# Mutating a nanobody against a BolA family regulator

The target was a bacterial BolA family transcriptional regulator.

Target sequence: MLNHEVKQRIESGIQGAECLVSEFSGGNDHYSVVVIADAFDGQAALKRHRMIMELFQNEMNTGEVHALTIKTFTRQQWENEKQKMAAKPF

Starting nanobody, numbered sequentially along its chain: EVQLVESGGGLVQPGGSLRLSCAASGFTFDILAKIGWVRRAPGKGEELVAYLVLLFNSTWYADSVKGRFTISADISKNTAYLQMNSLRVEDTAVYYCARAEYDEDTFEWQTYWGQGTLVTVSS

All structures and effects on binding were predicted from computer models, not measured.

## 1. Y102I and D105M

Both mutations lay in the binder's CDR3 loop. Y102 rested against target F73 and E81, while D105 only grazed target A45.

The variant ranked lower, and the starting design remained the running best. I102 kept the same partners and M105 stayed peripheral. Isoleucine may have fitted less well than a flat ring, but the mutations were not tested separately.

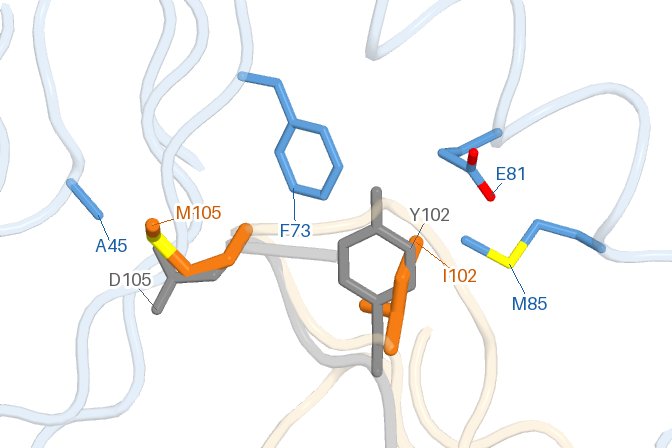
Y102I and D105M near target A45, F73 and E81, with old side chains gray, new ones orange and target residues blue. Only one of the repeated predictions is pictured each time, with dashes for its possible hydrogen bonds; the text follows the consensus of the predictions, so the two can differ.

## 2. I31L and K34I

In CDR1, I31 touched target S22 and made a backbone hydrogen bond to target S32. K34 hydrogen-bonded to the target backbone at K84, M85 and A87 and lay against M85 and P89.

The pair was expected to enhance affinity and was carried forward. L31 kept the old contacts and added target L20, V21 and V34, while I34 settled against target M85, P89 and F90. Broader nonpolar packing probably outweighed the lysine's lost hydrogen bonds.

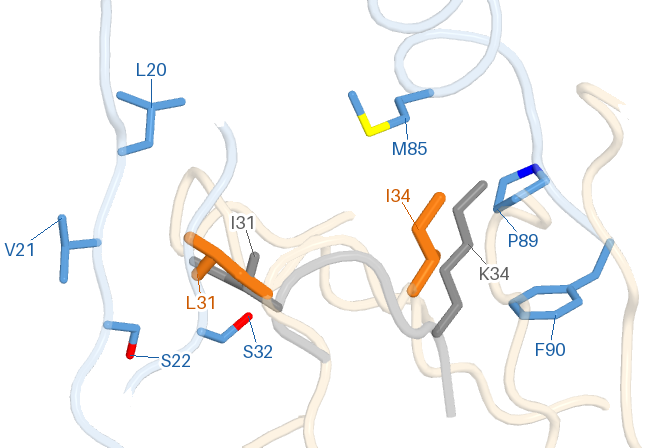
I31L and K34I with target L20, V21, S22, M85, P89 and F90.

## 3. Y51F and R99Y

Y51 in CDR2 lay against target P89 and F90, and R99 in CDR3 just brushed that same F90.

The calculation strongly disfavored this variant. F51 touched target K88 and P89, and Y99 remained marginal. Farther away, binder T28 and F29 lost their packing, suggesting a shift in how the nanobody sat.

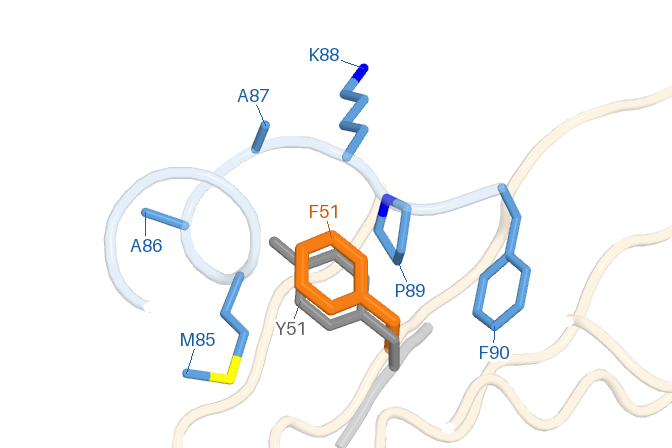
Y51F beside target K88, P89 and F90.

## 4. F29R and W109R

F29 in CDR1 contacted target F24 and S32. W109 in CDR3 hydrogen-bonded to target E81 and leaned on target M85.

The modelled interface deteriorated sharply. R109 formed a salt bridge with target E81 but left M85, and R29 retained only target F24. The new charge pair apparently could not replace the packing of the aromatic rings.

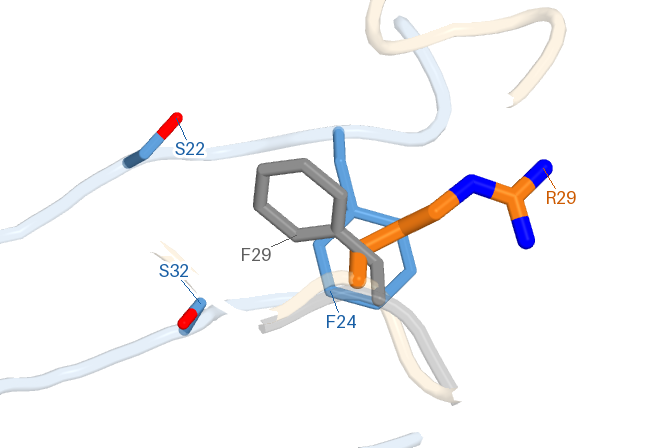
F29R with target S22, F24 and S32.

## 5. F29I and E104T

Binder F29 sat against target F24 and S32. E104 in CDR3 touched target A45 and K71 and hydrogen-bonded to target H49 and T72, including the latter's backbone.

These mutations were expected to reduce affinity. I29 reached only target F24, and T104 only target K71. Losing the ring, the hydrogen bonds or both could account for the result.

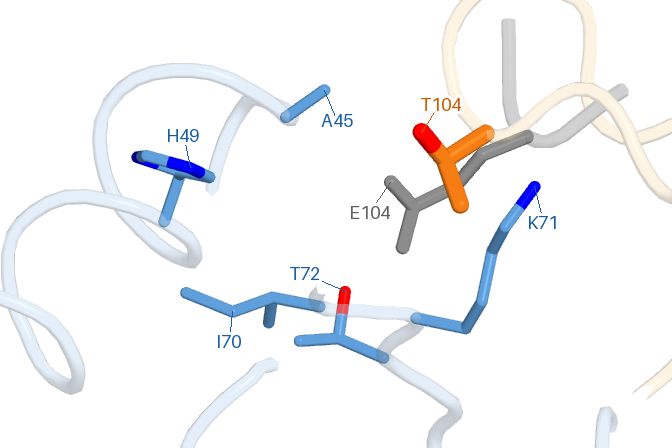
E104T with target A45, H49, K71 and T72.

## 6. L31Y and A100E

Binder L31 packed across target strand residues L20, V21, S22 and V34, while A100 in CDR3 touched target F90.

The variant ranked below the running best. Y31 packed only against target S22 and S32, while E100 added target P89 and a hydrogen bond to the F90 backbone. Tyrosine may have suited the nonpolar patch poorly, and a charge beside target F90 may also have been costly.

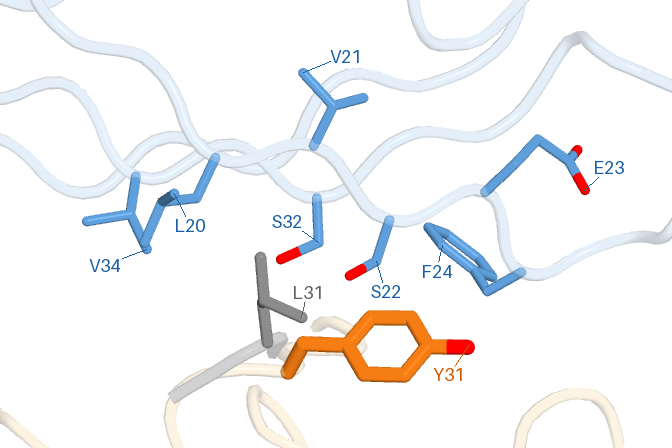
L31Y with target L20, V21, S22, S32 and V34.

## 7. L55V

L55 in CDR2 contacted target L20 and W78.

The modelled interface improved, and this variant became the running best. V55 kept target L20, while neighboring binder F56 took up the contact with target W78. The shorter side chain probably made room for the aromatic rings to meet.

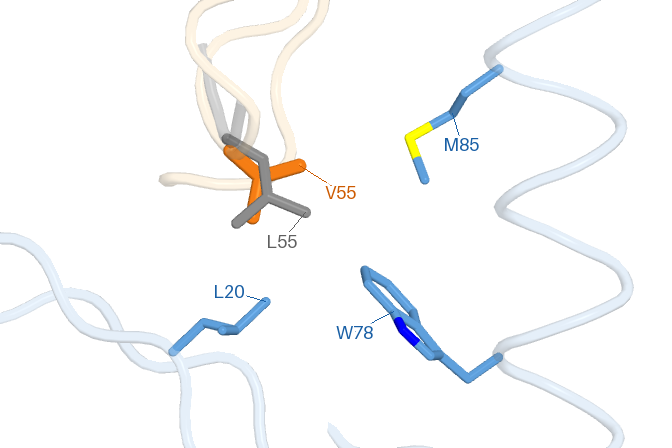
L55V with target L20, W78 and M85.

## 8. R99Y

Binder R99, which scarcely reached target F90, was now mutated alone.

The variant ranked far lower. Y99 was just as peripheral, so its own contacts did not explain the drop. As in variant 3, binder F29 came away from target F24 and S32, suggesting that the arginine supported the loop shape or binding orientation indirectly.

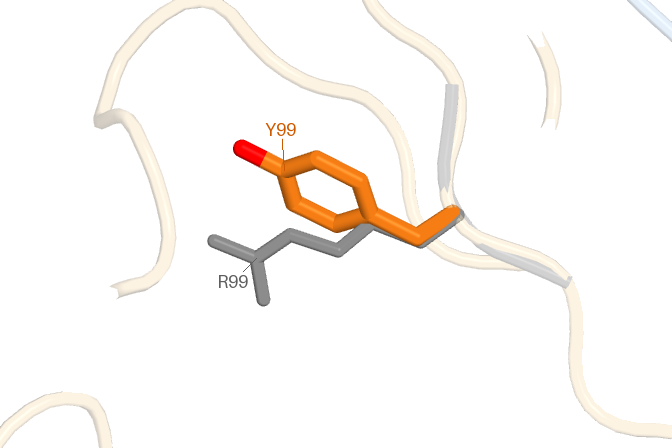
R99Y, with the old binder overlaid on the new pose and no target residue near enough to draw.

## 9. A98V and E104Y

In CDR3, A98 touched target F90, and E104 hydrogen-bonded to target H49 and T72.

The pair was expected to hurt considerably. V98 still met target F90, but Y104 lay against target K71 and F73 without the glutamate's hydrogen bonds. Binder D30 also lost its salt bridge to target K71, and binder L31 its backbone bond to target S32. These polar losses were a likely cause.

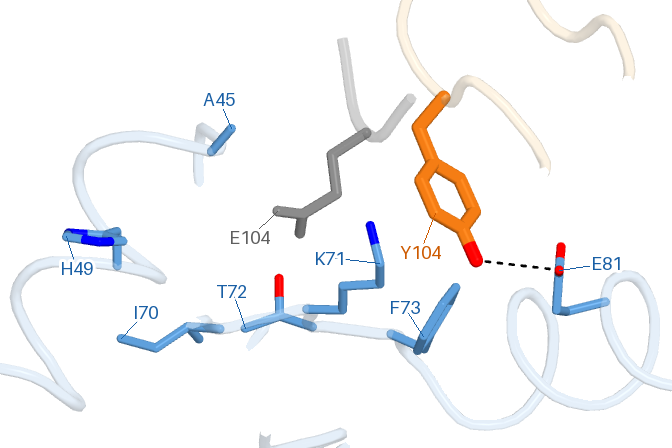
E104Y with target H49, K71, T72 and F73.

## 10. F56M and Y102F

F56 in CDR2 rested on target helix residues W78, K82 and M85. Binder Y102 contacted target F73 and E81.

The ranking was essentially unchanged, and the running best was retained. M56 kept only target K82, whereas F102 preserved the tyrosine's packing. The hydroxyl seemed dispensable, and new contacts from binder V55 and F107 may have offset the losses.

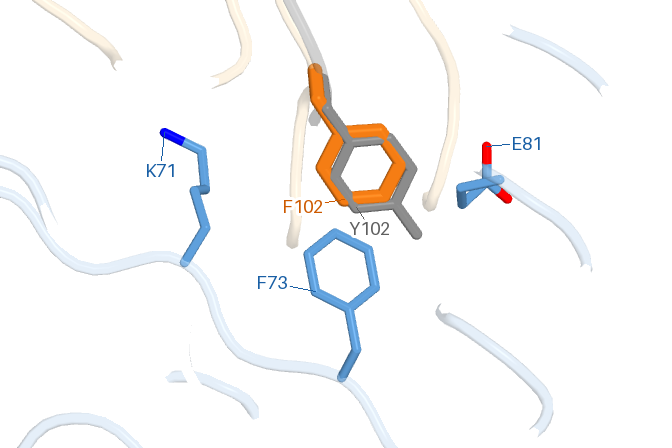
Y102F with target K71, F73 and E81.

## 11. Y102S

This mutation removed the binder ring that lay against target F73 and E81.

It was expected to reduce affinity. S102 hydrogen-bonded to target E81 and, through its backbone, to target K71, but the packing disappeared. Together with the isoleucine and phenylalanine variants, this suggested a preference for an aromatic ring here.

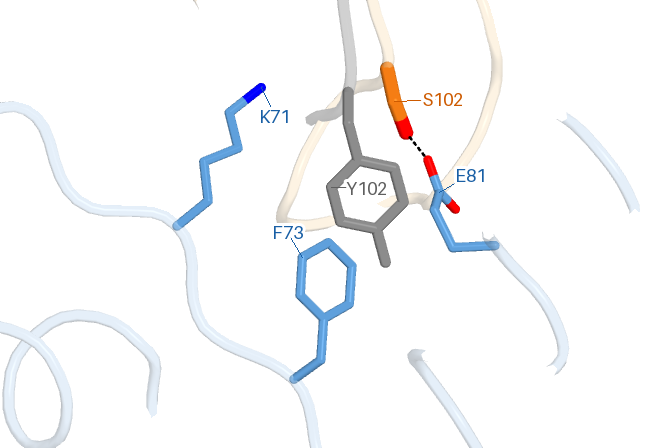
Y102S beside target K71, F73 and E81.

## 12. D30L and A100F

D30 in CDR1 formed a salt bridge with target K71, and binder A100 touched target F90.

The modelled interface deteriorated greatly. L30 traded the salt bridge for contact with target F24, F100 reached target P89 and F90, and binder F29 moved to new partners. The lost charge or the added bulk could have displaced CDR1.

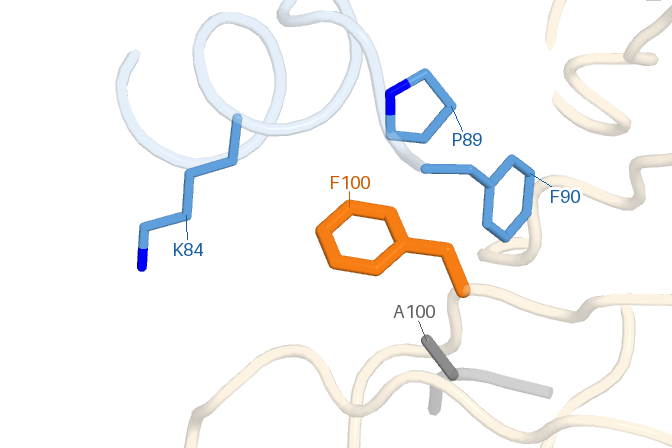
A100F with target K84, P89 and F90.

## 13. I34R and V55L

Binder I34 sat against target M85, P89 and F90, and binder V55 against target L20.

The calculation disfavored the pair. R34 lost target F90, while L55 reclaimed target W78 at the expense of binder F56. Undoing variant 7 probably contributed, and arginine may have been ill suited to its nonpolar surroundings.

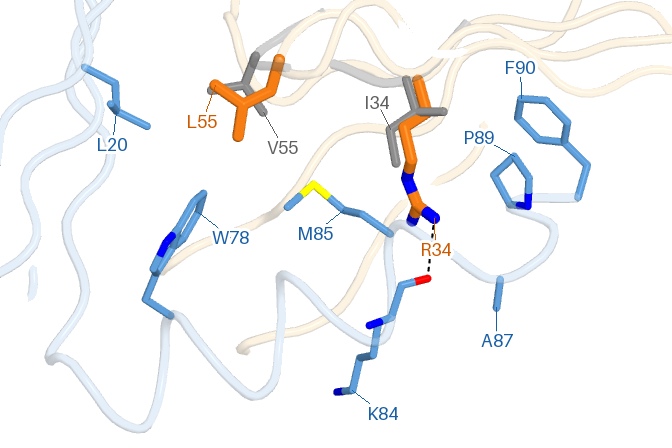
I34R and V55L with target L20, W78, M85, P89 and F90.

## 14. E104F

Binder E104, the hydrogen-bonding partner of target H49 and T72, was replaced on its own.

The mutation was expected to reduce affinity substantially. F104 contacted target K71, F73 and E81, but made no hydrogen bonds. Threonine and tyrosine had also lost those bonds, so the site probably depended on glutamate's reach and carboxylate group.

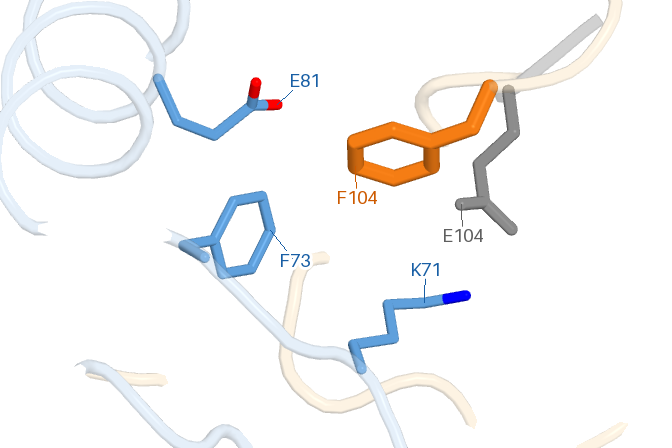
E104F with target K71, F73 and E81, the old binder overlaid on the new pose.

## 15. F29L and A100V

Binder F29 lay against target F24 and S32, and binder A100 against target F90.

This variant ranked lower. Like arginine and isoleucine before it, L29 missed target S32. V100 kept target F90, but binder I34 lost it. The missing ring or crowding around target F90 may have been responsible.

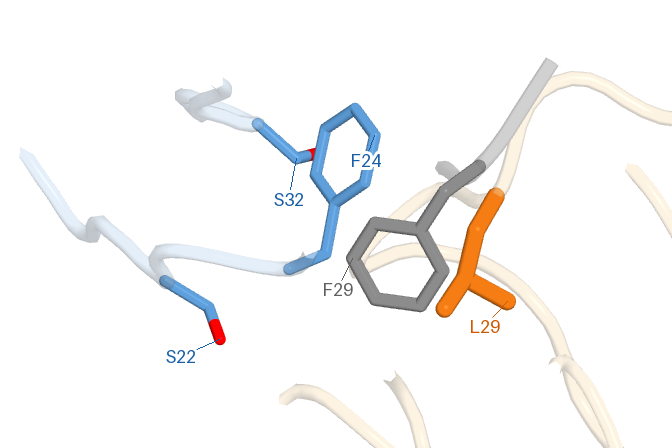
F29L with target S22, F24 and S32.

## 16. L31W and F56M

Binder L31 touched target L20, V21 and S22, while binder F56 touched target W78, K82 and M85.

The pair was heavily disfavored by the calculation. W31 kept the leucine's partners, and M56 again held only target K82. Since F56M had been tolerated in variant 10, tryptophan's bulk was the likelier problem, although its contacts did not show why.

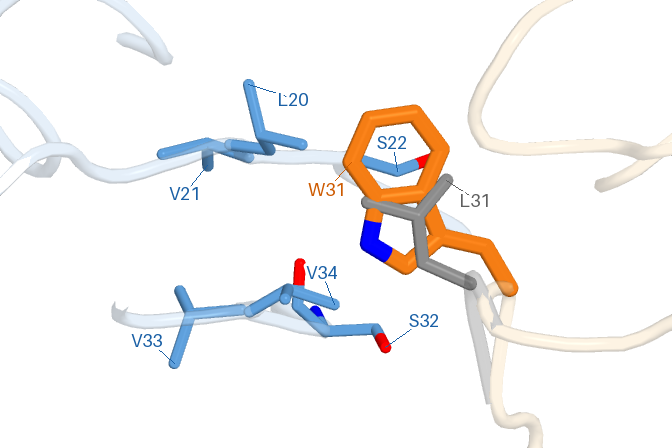
L31W with target L20, V21, S22 and S32.

## 17. V53L and F107E

V53 in CDR2 hardly reached target M85, and F107 in CDR3 only skimmed target Q77, E81 and K84.

The mutations were expected to help, and both were kept. L53 packed against target M85, and E107 hydrogen-bonded to target Q77. Each turned a marginal contact into a definite one, which plausibly explained the gain, though neither was tested alone.

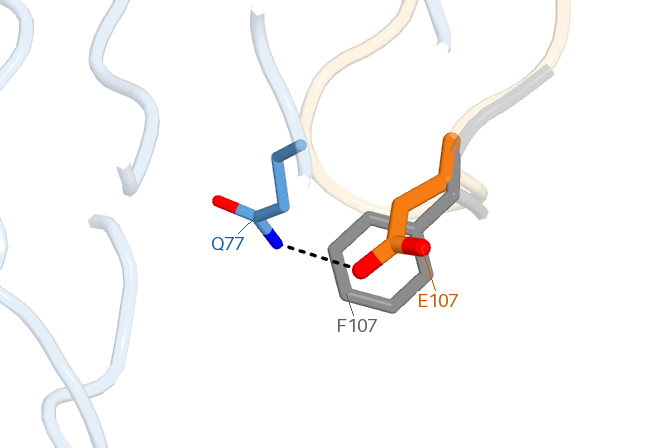
F107E beside target Q77.

## What the predictions favored

Variant 17 was the best overall, carrying I31L, K34I, V53L, L55V and F107E. It ranked far above the starting design, and its interface was predicted with confidence.

Final sequence: EVQLVESGGGLVQPGGSLRLSCAASGFTFDLLAIIGWVRRAPGKGEELVAYLLLVFNSTWYADSVKGRFTISADISKNTAYLQMNSLRVEDTAVYYCARAEYDEDTEEWQTYWGQGTLVTVSS

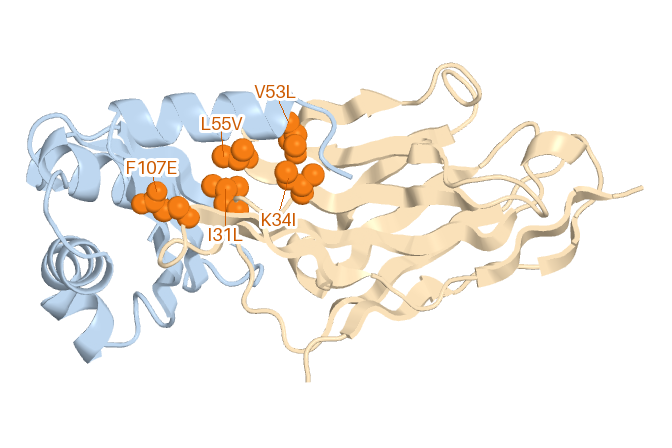
The final complex, with the target pale blue, the binder pale orange and side chains that differ from the start as orange spheres.

The predictions favored medium-sized aliphatic side chains on the target's nonpolar surfaces. Binder L31 and L32 covered the strands around target V34, while binder I34 and L53 met target M85. A short V55 appeared to leave room for binder F56 to reach target W78. Aromatic rings seemed preferred at binder position 29, against target F24 and S32, and at position 102, against target F73 and E81.

Among polar contacts, the clearest preference was for binder E104 bonding to target H49 and T72. The best design also paired binder D30 with target K71, binder E107 with target Q77, and binder W109 with target E81, though these positions were only mutated alongside others.

The calculation argued against replacing binder E104, shrinking Y102 to serine, or exchanging R99 for tyrosine despite its scant target contact. More tentatively, paired mutations argued against large rings at binder position 31, a positive charge at 34, and side chains larger than alanine at 100.